# Mutating a nanobody against a GNAT family N-acetyltransferase

The target is a GNAT family N-acetyltransferase from Actinomycetes.

Target sequence: MAISDKHQRRGYASDALALLLRFMFGERRYHKCEARILAYNAASLALHDKLGFASEGRLRDREFFAGRHHDLVIMGMTAPEFSERHGFGEL

Starting nanobody sequence: QVQLQESGGGLVQAGGSLRLSCAASGSISSIFIVGWYRQAPGKLRELVAAIINNGYAGYADSVKGRFTISRDNAKNTVYLQMNSLKAEDTAVYYCNAIDLGGTGVEDYWGQGTQVTVSS

The predicted pose of the binder on its target:
């Protein structure tokens, strides 16, 4: 077991998603990216919020999973929002 | 539980090419981001490329234009094609898979494969 450092604890998921968003907005030139997240998945909601996604709605009883109905949260980020928060680097 | 197995590392001359593979097994029915990271001695592990299961990919500036990440969903395998290799590409390369769609945010790591670029 390696001693974890701060970079590992700050999240490889955050780094990977940010890299993908940079290419989707910067090279693929999408105007908007959306995520659909089960409402009880607090970790995924927090990750998307940290990256700059905004909550756009909650769909009641949208997904059936593990014997019960769950709400689905819609989070989105537009290209201008991405640019303001993360900046478009030349590279 | 997801298990990852890297392969394809080795010794290669500068300017050469290698193709790394990351084969996944286990329950991977949700959306996954698969990333290739590398770590040279004394340095921090850095993300070099990532791909989401719908095929969108992203690259670190240091490898853009030289490396290509791709995914074969039928084989549950992600590839990293590394061209025009340089000495600074020498590192242990790790495959990482991230599940964002389940009950949390979970990540899985392979054991790593050594890539050595000689001059």
């Amino acid at each position: 077991m390696a001693i974890s450092d701060k970079h590992q604890r700050r999240g490889y998921a955050s780094d990977a998603l940010a890299l993908l968003l940079r290419f989707m907005f910067g090279e693929r030139r999408y105007h908007k990216c959306e995520a659909r997240i089960l409402a009880y998945n607090a970790a995924s909601l927090a990750l998307h919020d940290k990256l700059g996604f905004a909550s756009e709605g909650r769909l009641r009883d949208r997904e059936f999973f593990a014997g019960r109905h769950h709400d689905l949260v819609i989070m989105g980020m537009t290209a201008p929002e991405f640019s303001e928060r993360h900046g478009f680097g030349e590279l | 539980q997801v298990q990852l197995q890297e392969s394809g590392g080795g010794l290669v001359q500068a300017g050469g090419s290698l193709r790394l593979s990351c084969a996944a097994s286990g329950s991977i029915s949700s959306i996954f981001i698969v990333g290739w990271y590398r770590q040279a001695p004394g340095k921090l592990r850095e993300l070099v490329a990532a791909i989401i299961n719908n095929g969108y990919a992203g690259y670190a500036d240091s490898v853009k234009g030289r490396f290509t990440i791709s995914r074969d969903n039928a084989k549950n395998t992600v590839y990293l094609q590394m061209n025009s290799l340089k000495a600074e590409d020498t590192a242990v390369y790790y495959c990482n898979a991230i599940d964002l769609g389940g009950t949390g945010v979970e990540d899985y790591w392979g054991q790593g494969t050594q890539v050595t670029v000689s001059s």

All structures and effects on binding described here come from computational prediction, not from measurements at the bench.

## CDR2 and the base of CDR3

The first variant is I51->P in the binder's CDR2, where the isoleucine only grazes target L20. The mutation leaves the predicted hold on the target far looser than that of the starting sequence. The model cannot place this variant reliably. Proline removes a backbone NH and restricts the chain's geometry, so it probably distorts the strand leading into the CDR2 loop.

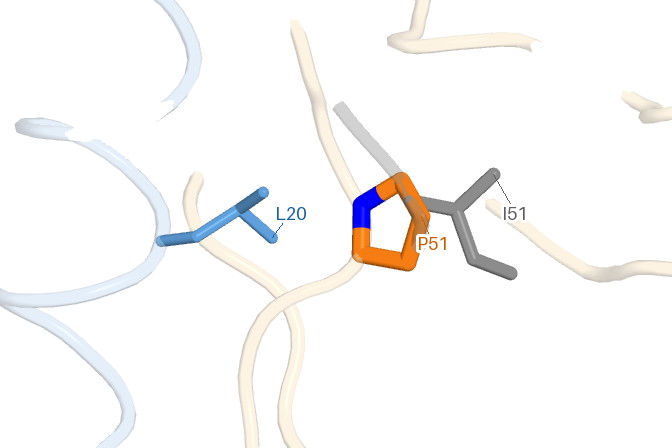
I51->P laid onto the parent's pose near target L20, with the old side chain gray, the new one orange and the target residue blue. Each close-up shows one of several predicted models, with close polar atoms joined by dashes; only those that persist from model to model count as bonds in the text.

Further along CDR2, Y56->R replaces a tyrosine that rests against target M24 and Y30 and hydrogen bonds to the latter. With this mutation, the binder is predicted to grip the target worse. No dependable binding arrangement emerges, and a flexible, charged side chain may be a poor partner for that methionine and aromatic ring.

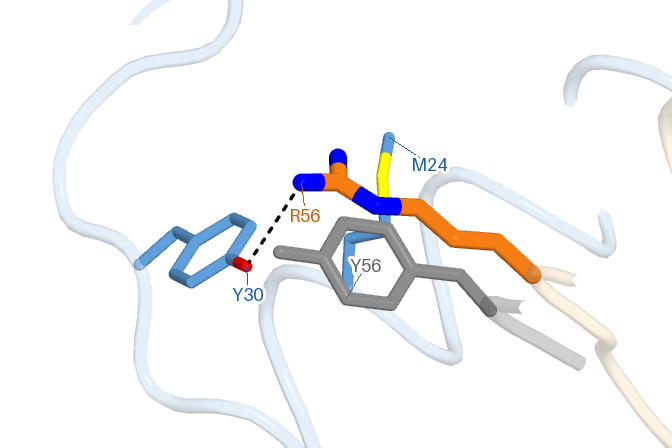
Y56->R beside target M24 and Y30.

I98->R changes a residue at the base of CDR3 that sits against target A13. Compared with the parent sequence, still the starting one, it produces much looser predicted binding. The modelled complex is too uncertain to read contacts from. Arginine likely brings too much length, and an unpaired charge, to a snug nonpolar spot on the target helix.

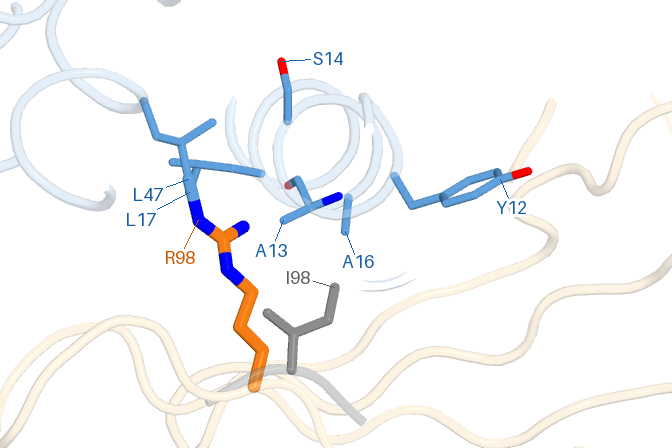
I98->R among target Y12, A13, A16 and L17.

I51->W returns to the CDR2 isoleucine that brushes target L20. It leaves the modelled hold tighter than the parent's, and this variant becomes the parent sequence. W51 itself still hardly reaches L20, but the neighboring binder residue I52 now settles against it. The benefit may therefore be indirect, with the large ring adjusting how CDR2 sits while keeping the backbone NH that proline lacks.

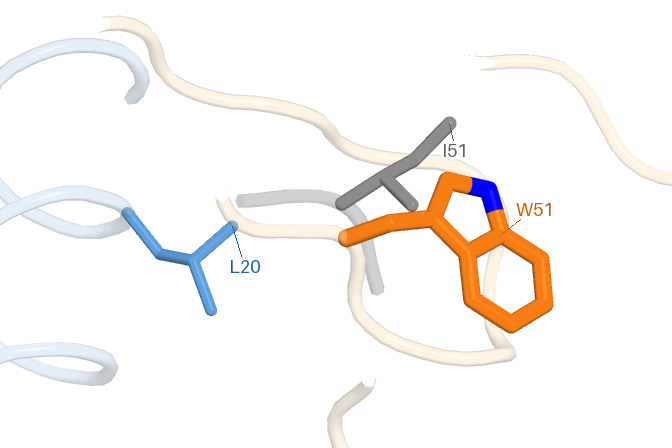
I51->W near target L20.

## Along CDR3

D107->P alters a CDR3 aspartate at the fringe of target Y12. With it, the binder is expected to grip about the same, so it is not kept. The proline lies against Y12, and binder V105 picks up target A13. However, binder Y37 loses its hydrogen bond to the Y12 backbone, and binder L47 loses target A16. The gains and losses plausibly cancel.

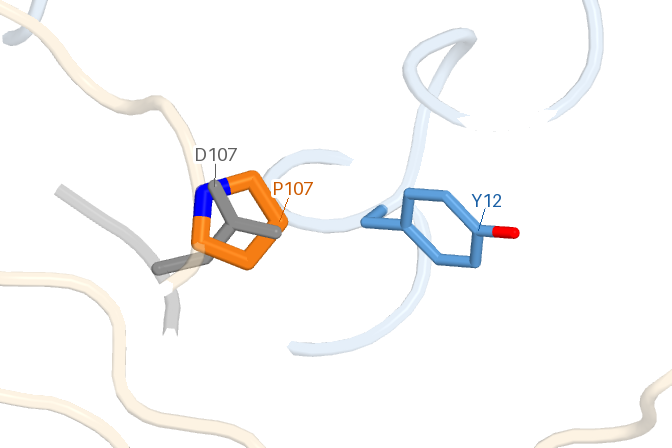
D107->P next to target Y12.

V105->T changes a CDR3 valine nestled against target A43, S44 and L47. Relative to the parent sequence, it produces looser computed binding. Threonine retains only the contact with A43. The two side chains are nearly the same shape, so the likely cost is putting a hydroxyl where this helix surface favors a methyl group.

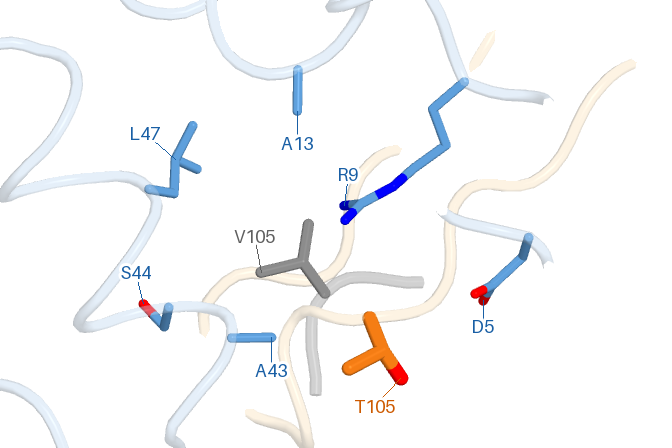
V105->T with target residues including A43, S44 and L47.

Next door, G104->Q adds a side chain to a CDR3 glycine whose backbone hydrogen bonds to target N41. The predicted hold stays as it was, and the parent sequence stands. Q104 only skims N41, without the hydrogen bond. Binder L100 gains target L47 as binder V105 loses it, and binder T103 reaches target F65, so the loop seems to trade contacts for no net benefit.

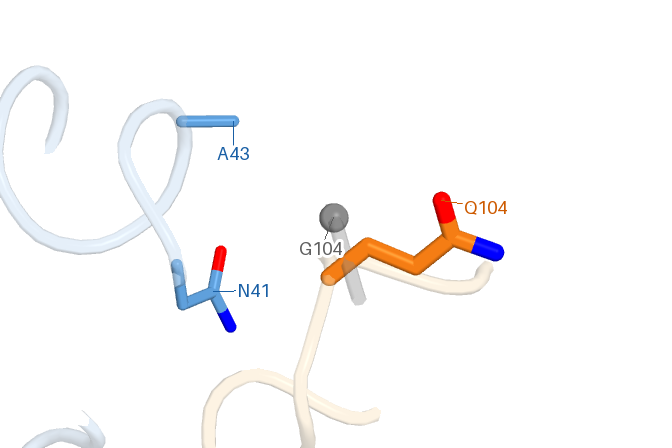
G104->Q beside target N41 and A43.

## CDR2 and the helix beneath it

Y56->V revisits the CDR2 tyrosine, which in the current parent touches target M24, R28 and Y30 and hydrogen bonds to Y30. With valine, the binder grips better in the prediction, and the mutation is carried forward alongside W51. V56 touches the same residues without the hydrogen bond, while binder I52 gains target M24. Taken with the arginine result, this suggests that the site favors a compact nonpolar group, perhaps because it lets CDR2 sit closer.

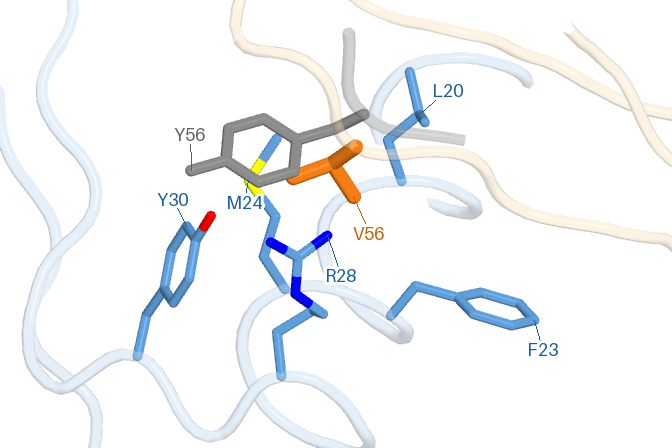
Y56->V with target residues including M24, R28 and Y30.

A50->G removes the methyl group with which this CDR2 residue meets target L20. Compared with the new parent sequence, it produces far looser predicted binding. The model finds no convincing placement for the binder. Glycine may leave a gap over the leucine and also make the strand more flexible.

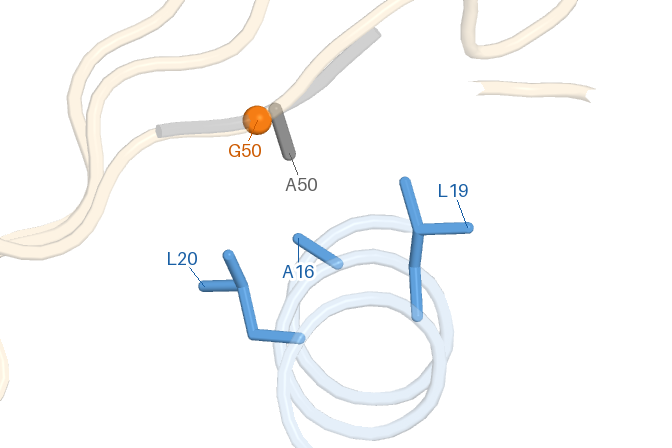
A50->G near target A16, L19 and L20.

## The CDR3 tip and the CDR2 flank

G101->R sits at the tip of CDR3, where glycine makes only glancing contact with target L38 and N41. It leaves the computed hold about where the parent's is, and is not adopted. The arginine reaches target E63 and forms a salt bridge. Binder R45 also meets target Y12, and binder Y59 gains a backbone hydrogen bond to target R22, while binder T103 loses target Y40. A salt bridge near solvent often adds little because water already satisfies both charges, which may be the case here.

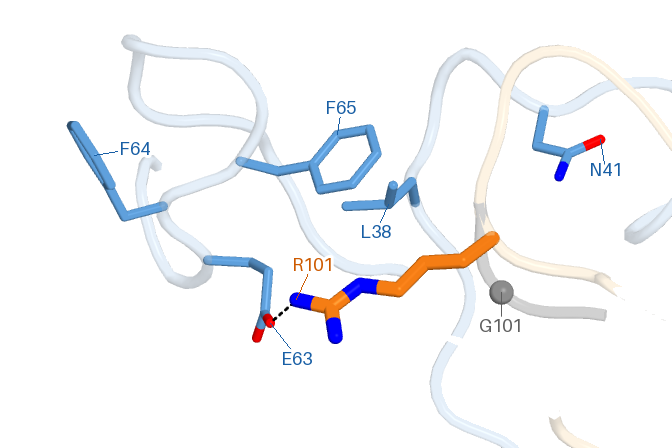
G101->R with target L38, N41, E63, F64 and F65.

G58->E changes a CDR2 glycine lying just within reach of target L19, L20 and F23. With glutamate, the binder is predicted to grip far worse. There is no trustworthy complex to inspect, but the glycine probably allows a close approach to this hydrophobic helix face, where glutamate would add bulk and bury a charge.

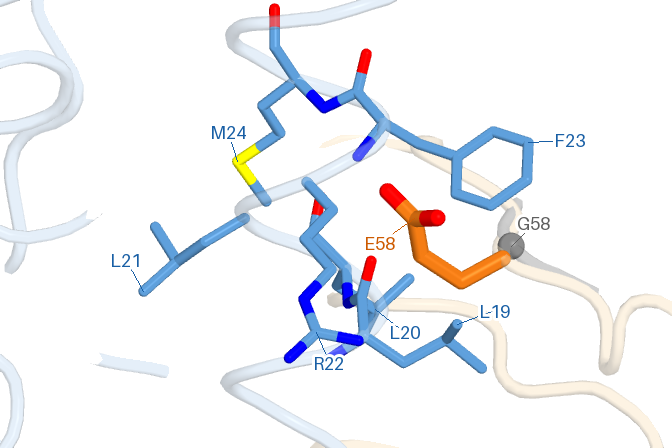
G58->E laid onto the parent's pose, near target L19, L20 and F23.

G104->S puts a smaller side chain than glutamine on the CDR3 glycine that bonds through its backbone to target N41. Against the parent sequence, it produces equivalent modelled binding, so glycine stays. Serine preserves the backbone bond, though binder T103 loses target Y40. Neither side chain tried here seems to offer anything over glycine.

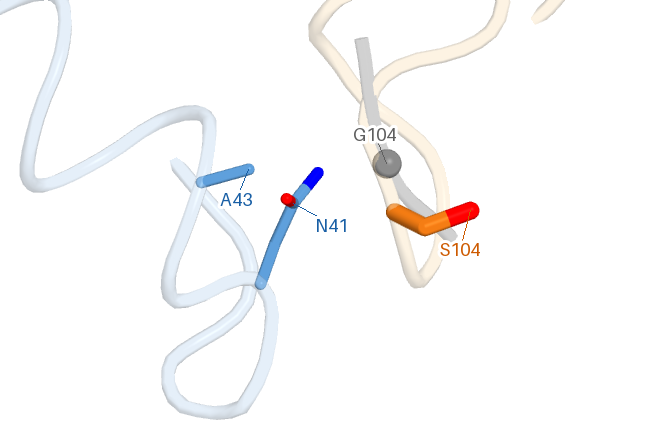
G104->S beside target N41 and A43.

Y59->L replaces the CDR2 tyrosine that leans on target F23. It leaves the predicted hold much looser than the parent's. The variant's position on the target is uncertain, but a branched leucine may be unable to reproduce the broad contact between aromatic rings.

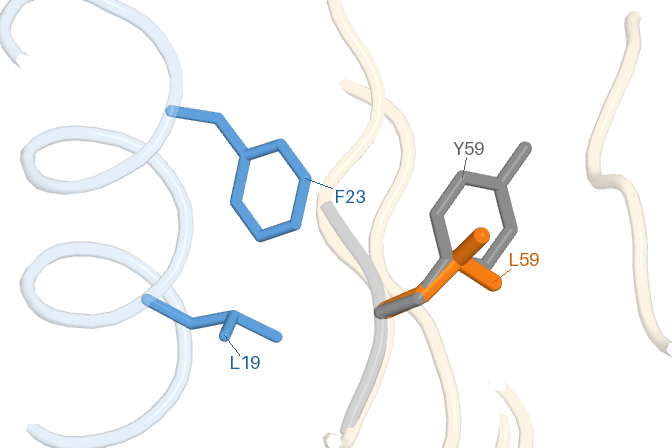
Y59->L laid onto the parent's pose, with target L19 and F23.

G55->L alters a glycine in the CDR2 loop that scarcely meets target R28. With this mutation, the binder's expected grip is far worse. The model settles on no reliable complex, and so faint an original contact does not explain the loss. One possibility is that the turn needs backbone angles that only glycine adopts easily.

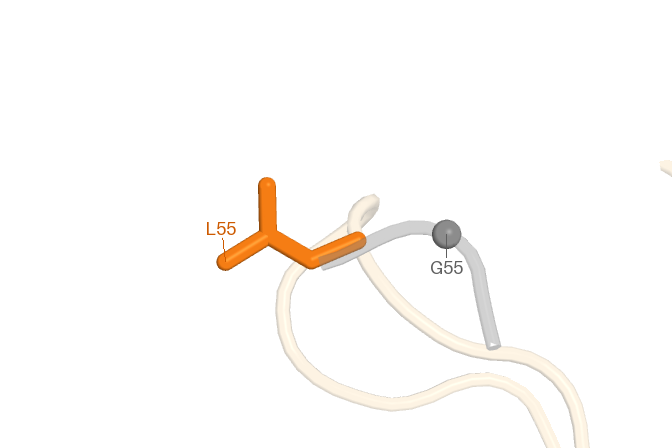
G55->L, with no target residue close enough to be drawn.

Y59->M swaps the binder tyrosine against target F23 for a flexible, unbranched side chain. Compared with the parent sequence, it produces far looser computed binding, again without a credible placement. Since neither methionine nor leucine substitutes, hydrophobicity alone appears insufficient, and the flat ring is probably what matters.

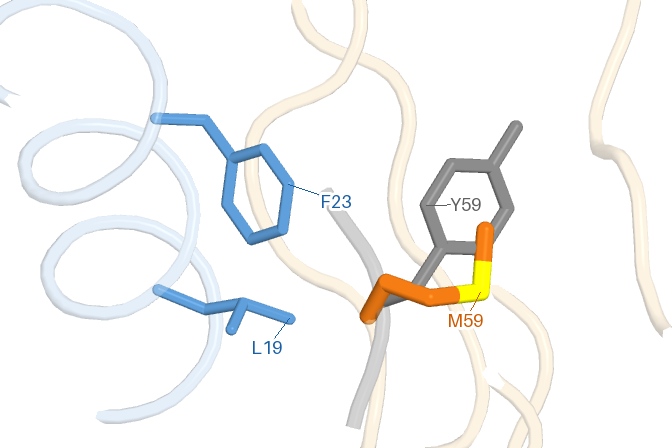
Y59->M laid onto the parent's pose, with target L19 and F23.

## CDR1 and its CDR3 neighbor

I31->Y changes a CDR1 isoleucine in contact with R36 on a target strand. It leaves the predicted hold far tighter, and this variant becomes the parent sequence. The tyrosine lies against target A35 and H48 and hydrogen bonds to H48. Its longer reach likely lets it span strand and helix, with the ring covering surface and the hydroxyl finding a polar partner.

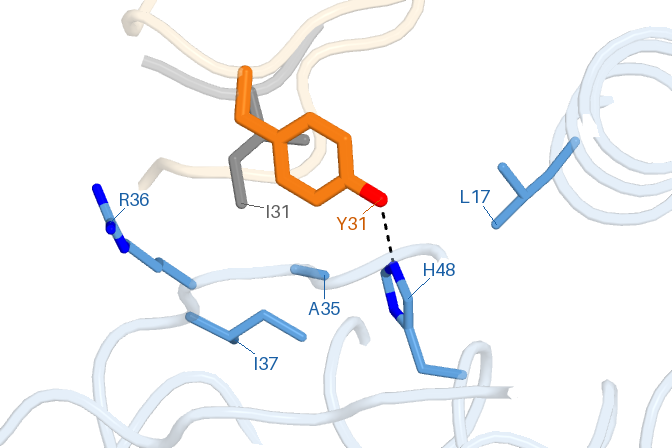
I31->Y with target L17, A35, R36, I37 and H48.

L100->W enlarges a CDR3 residue whose backbone hydrogen bonds to target S44. With tryptophan, the binder grips far worse in the model, so leucine stays. W100 keeps that bond, adds a backbone bond to target N41, and contacts target L17, L47 and H48. Meanwhile, binder Y31 loses A35 and H48, hydrogen bond included. The two aromatic side chains apparently compete for the same space, and what tryptophan gains does not seem to repay the displacement of the tyrosine.

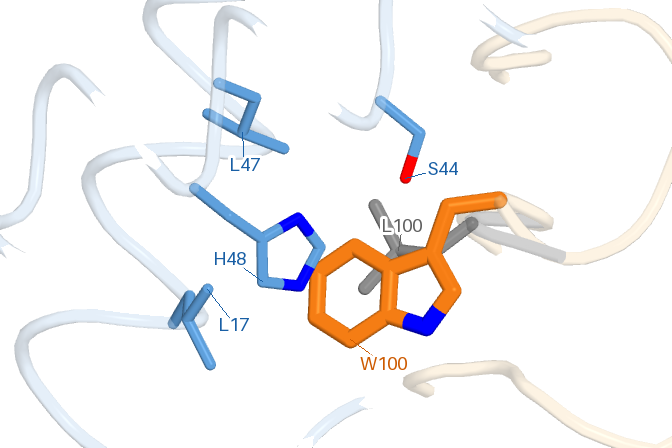
L100->W with target L17, S44, L47 and H48.

## The interface as a whole

The best design carries I31->Y, I51->W and Y56->V. It is predicted to bind far better than the starting nanobody, and its interface is modelled with confidence.

Final sequence: QVQLQESGGGLVQAGGSLRLSCAASGSISSYFIVGWYRQAPGKLRELVAAWINNGVAGYADSVKGRFTISRDNAKNTVYLQMNSLKAEDTAVYYCNAIDLGGTGVEDYWGQGTQVTVSS

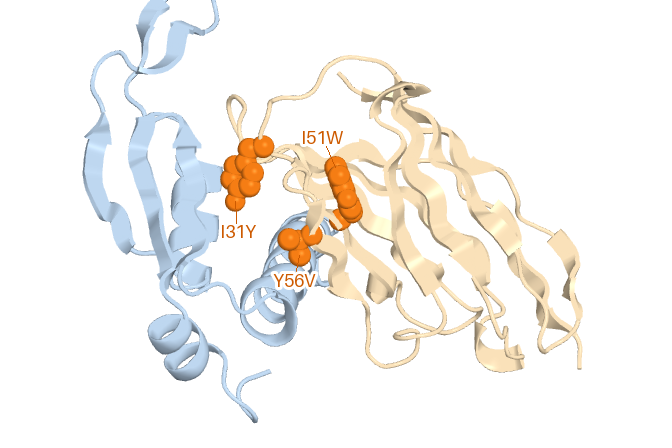
The final complex, with the target pale blue, the binder pale orange and the side chains of Y31, W51 and V56 as orange spheres.

The predictions favor a close, mostly nonpolar fit along the target's helical stretch from Y12 to R28. Binder framework residues Y37 and W109 cover target Y12, and binder L47 meets target D15, A16 and L19. Binder I98 sits on target A13, while binder I33, A50 and I52 gather around target L20. Further along, binder Y59 and K64 meet target F23, with K64 also forming a salt bridge to target E27. Several of these positions are never mutated, so their roles rest on modelled contacts alone.

In CDR2, the favored side chains are alanine at 50, tryptophan as a likely indirect support at 51, a compact hydrophobe at 56 and tyrosine at 59, with glycine kept at 55 and 58. In CDR1, the largest predicted gain comes from a tyrosine at 31 that can hydrogen bond to target H48. CDR3 contributes backbone hydrogen bonds from positions 100, 102 and 104 to target S44 and N41, sets T103 against target Y40 and F65, and does better with a nonpolar valine at 105. The mutations tried at binder positions 101, 104 and 107 make little predicted difference.

The predictions argue against arginine at binder positions 56 and 98, glutamate at 58, proline at 51, and stripping away the methyl at 50 or the ring at 59. They also disfavor bulk at 100 that crowds Y31, even when the larger residue makes new contacts of its own.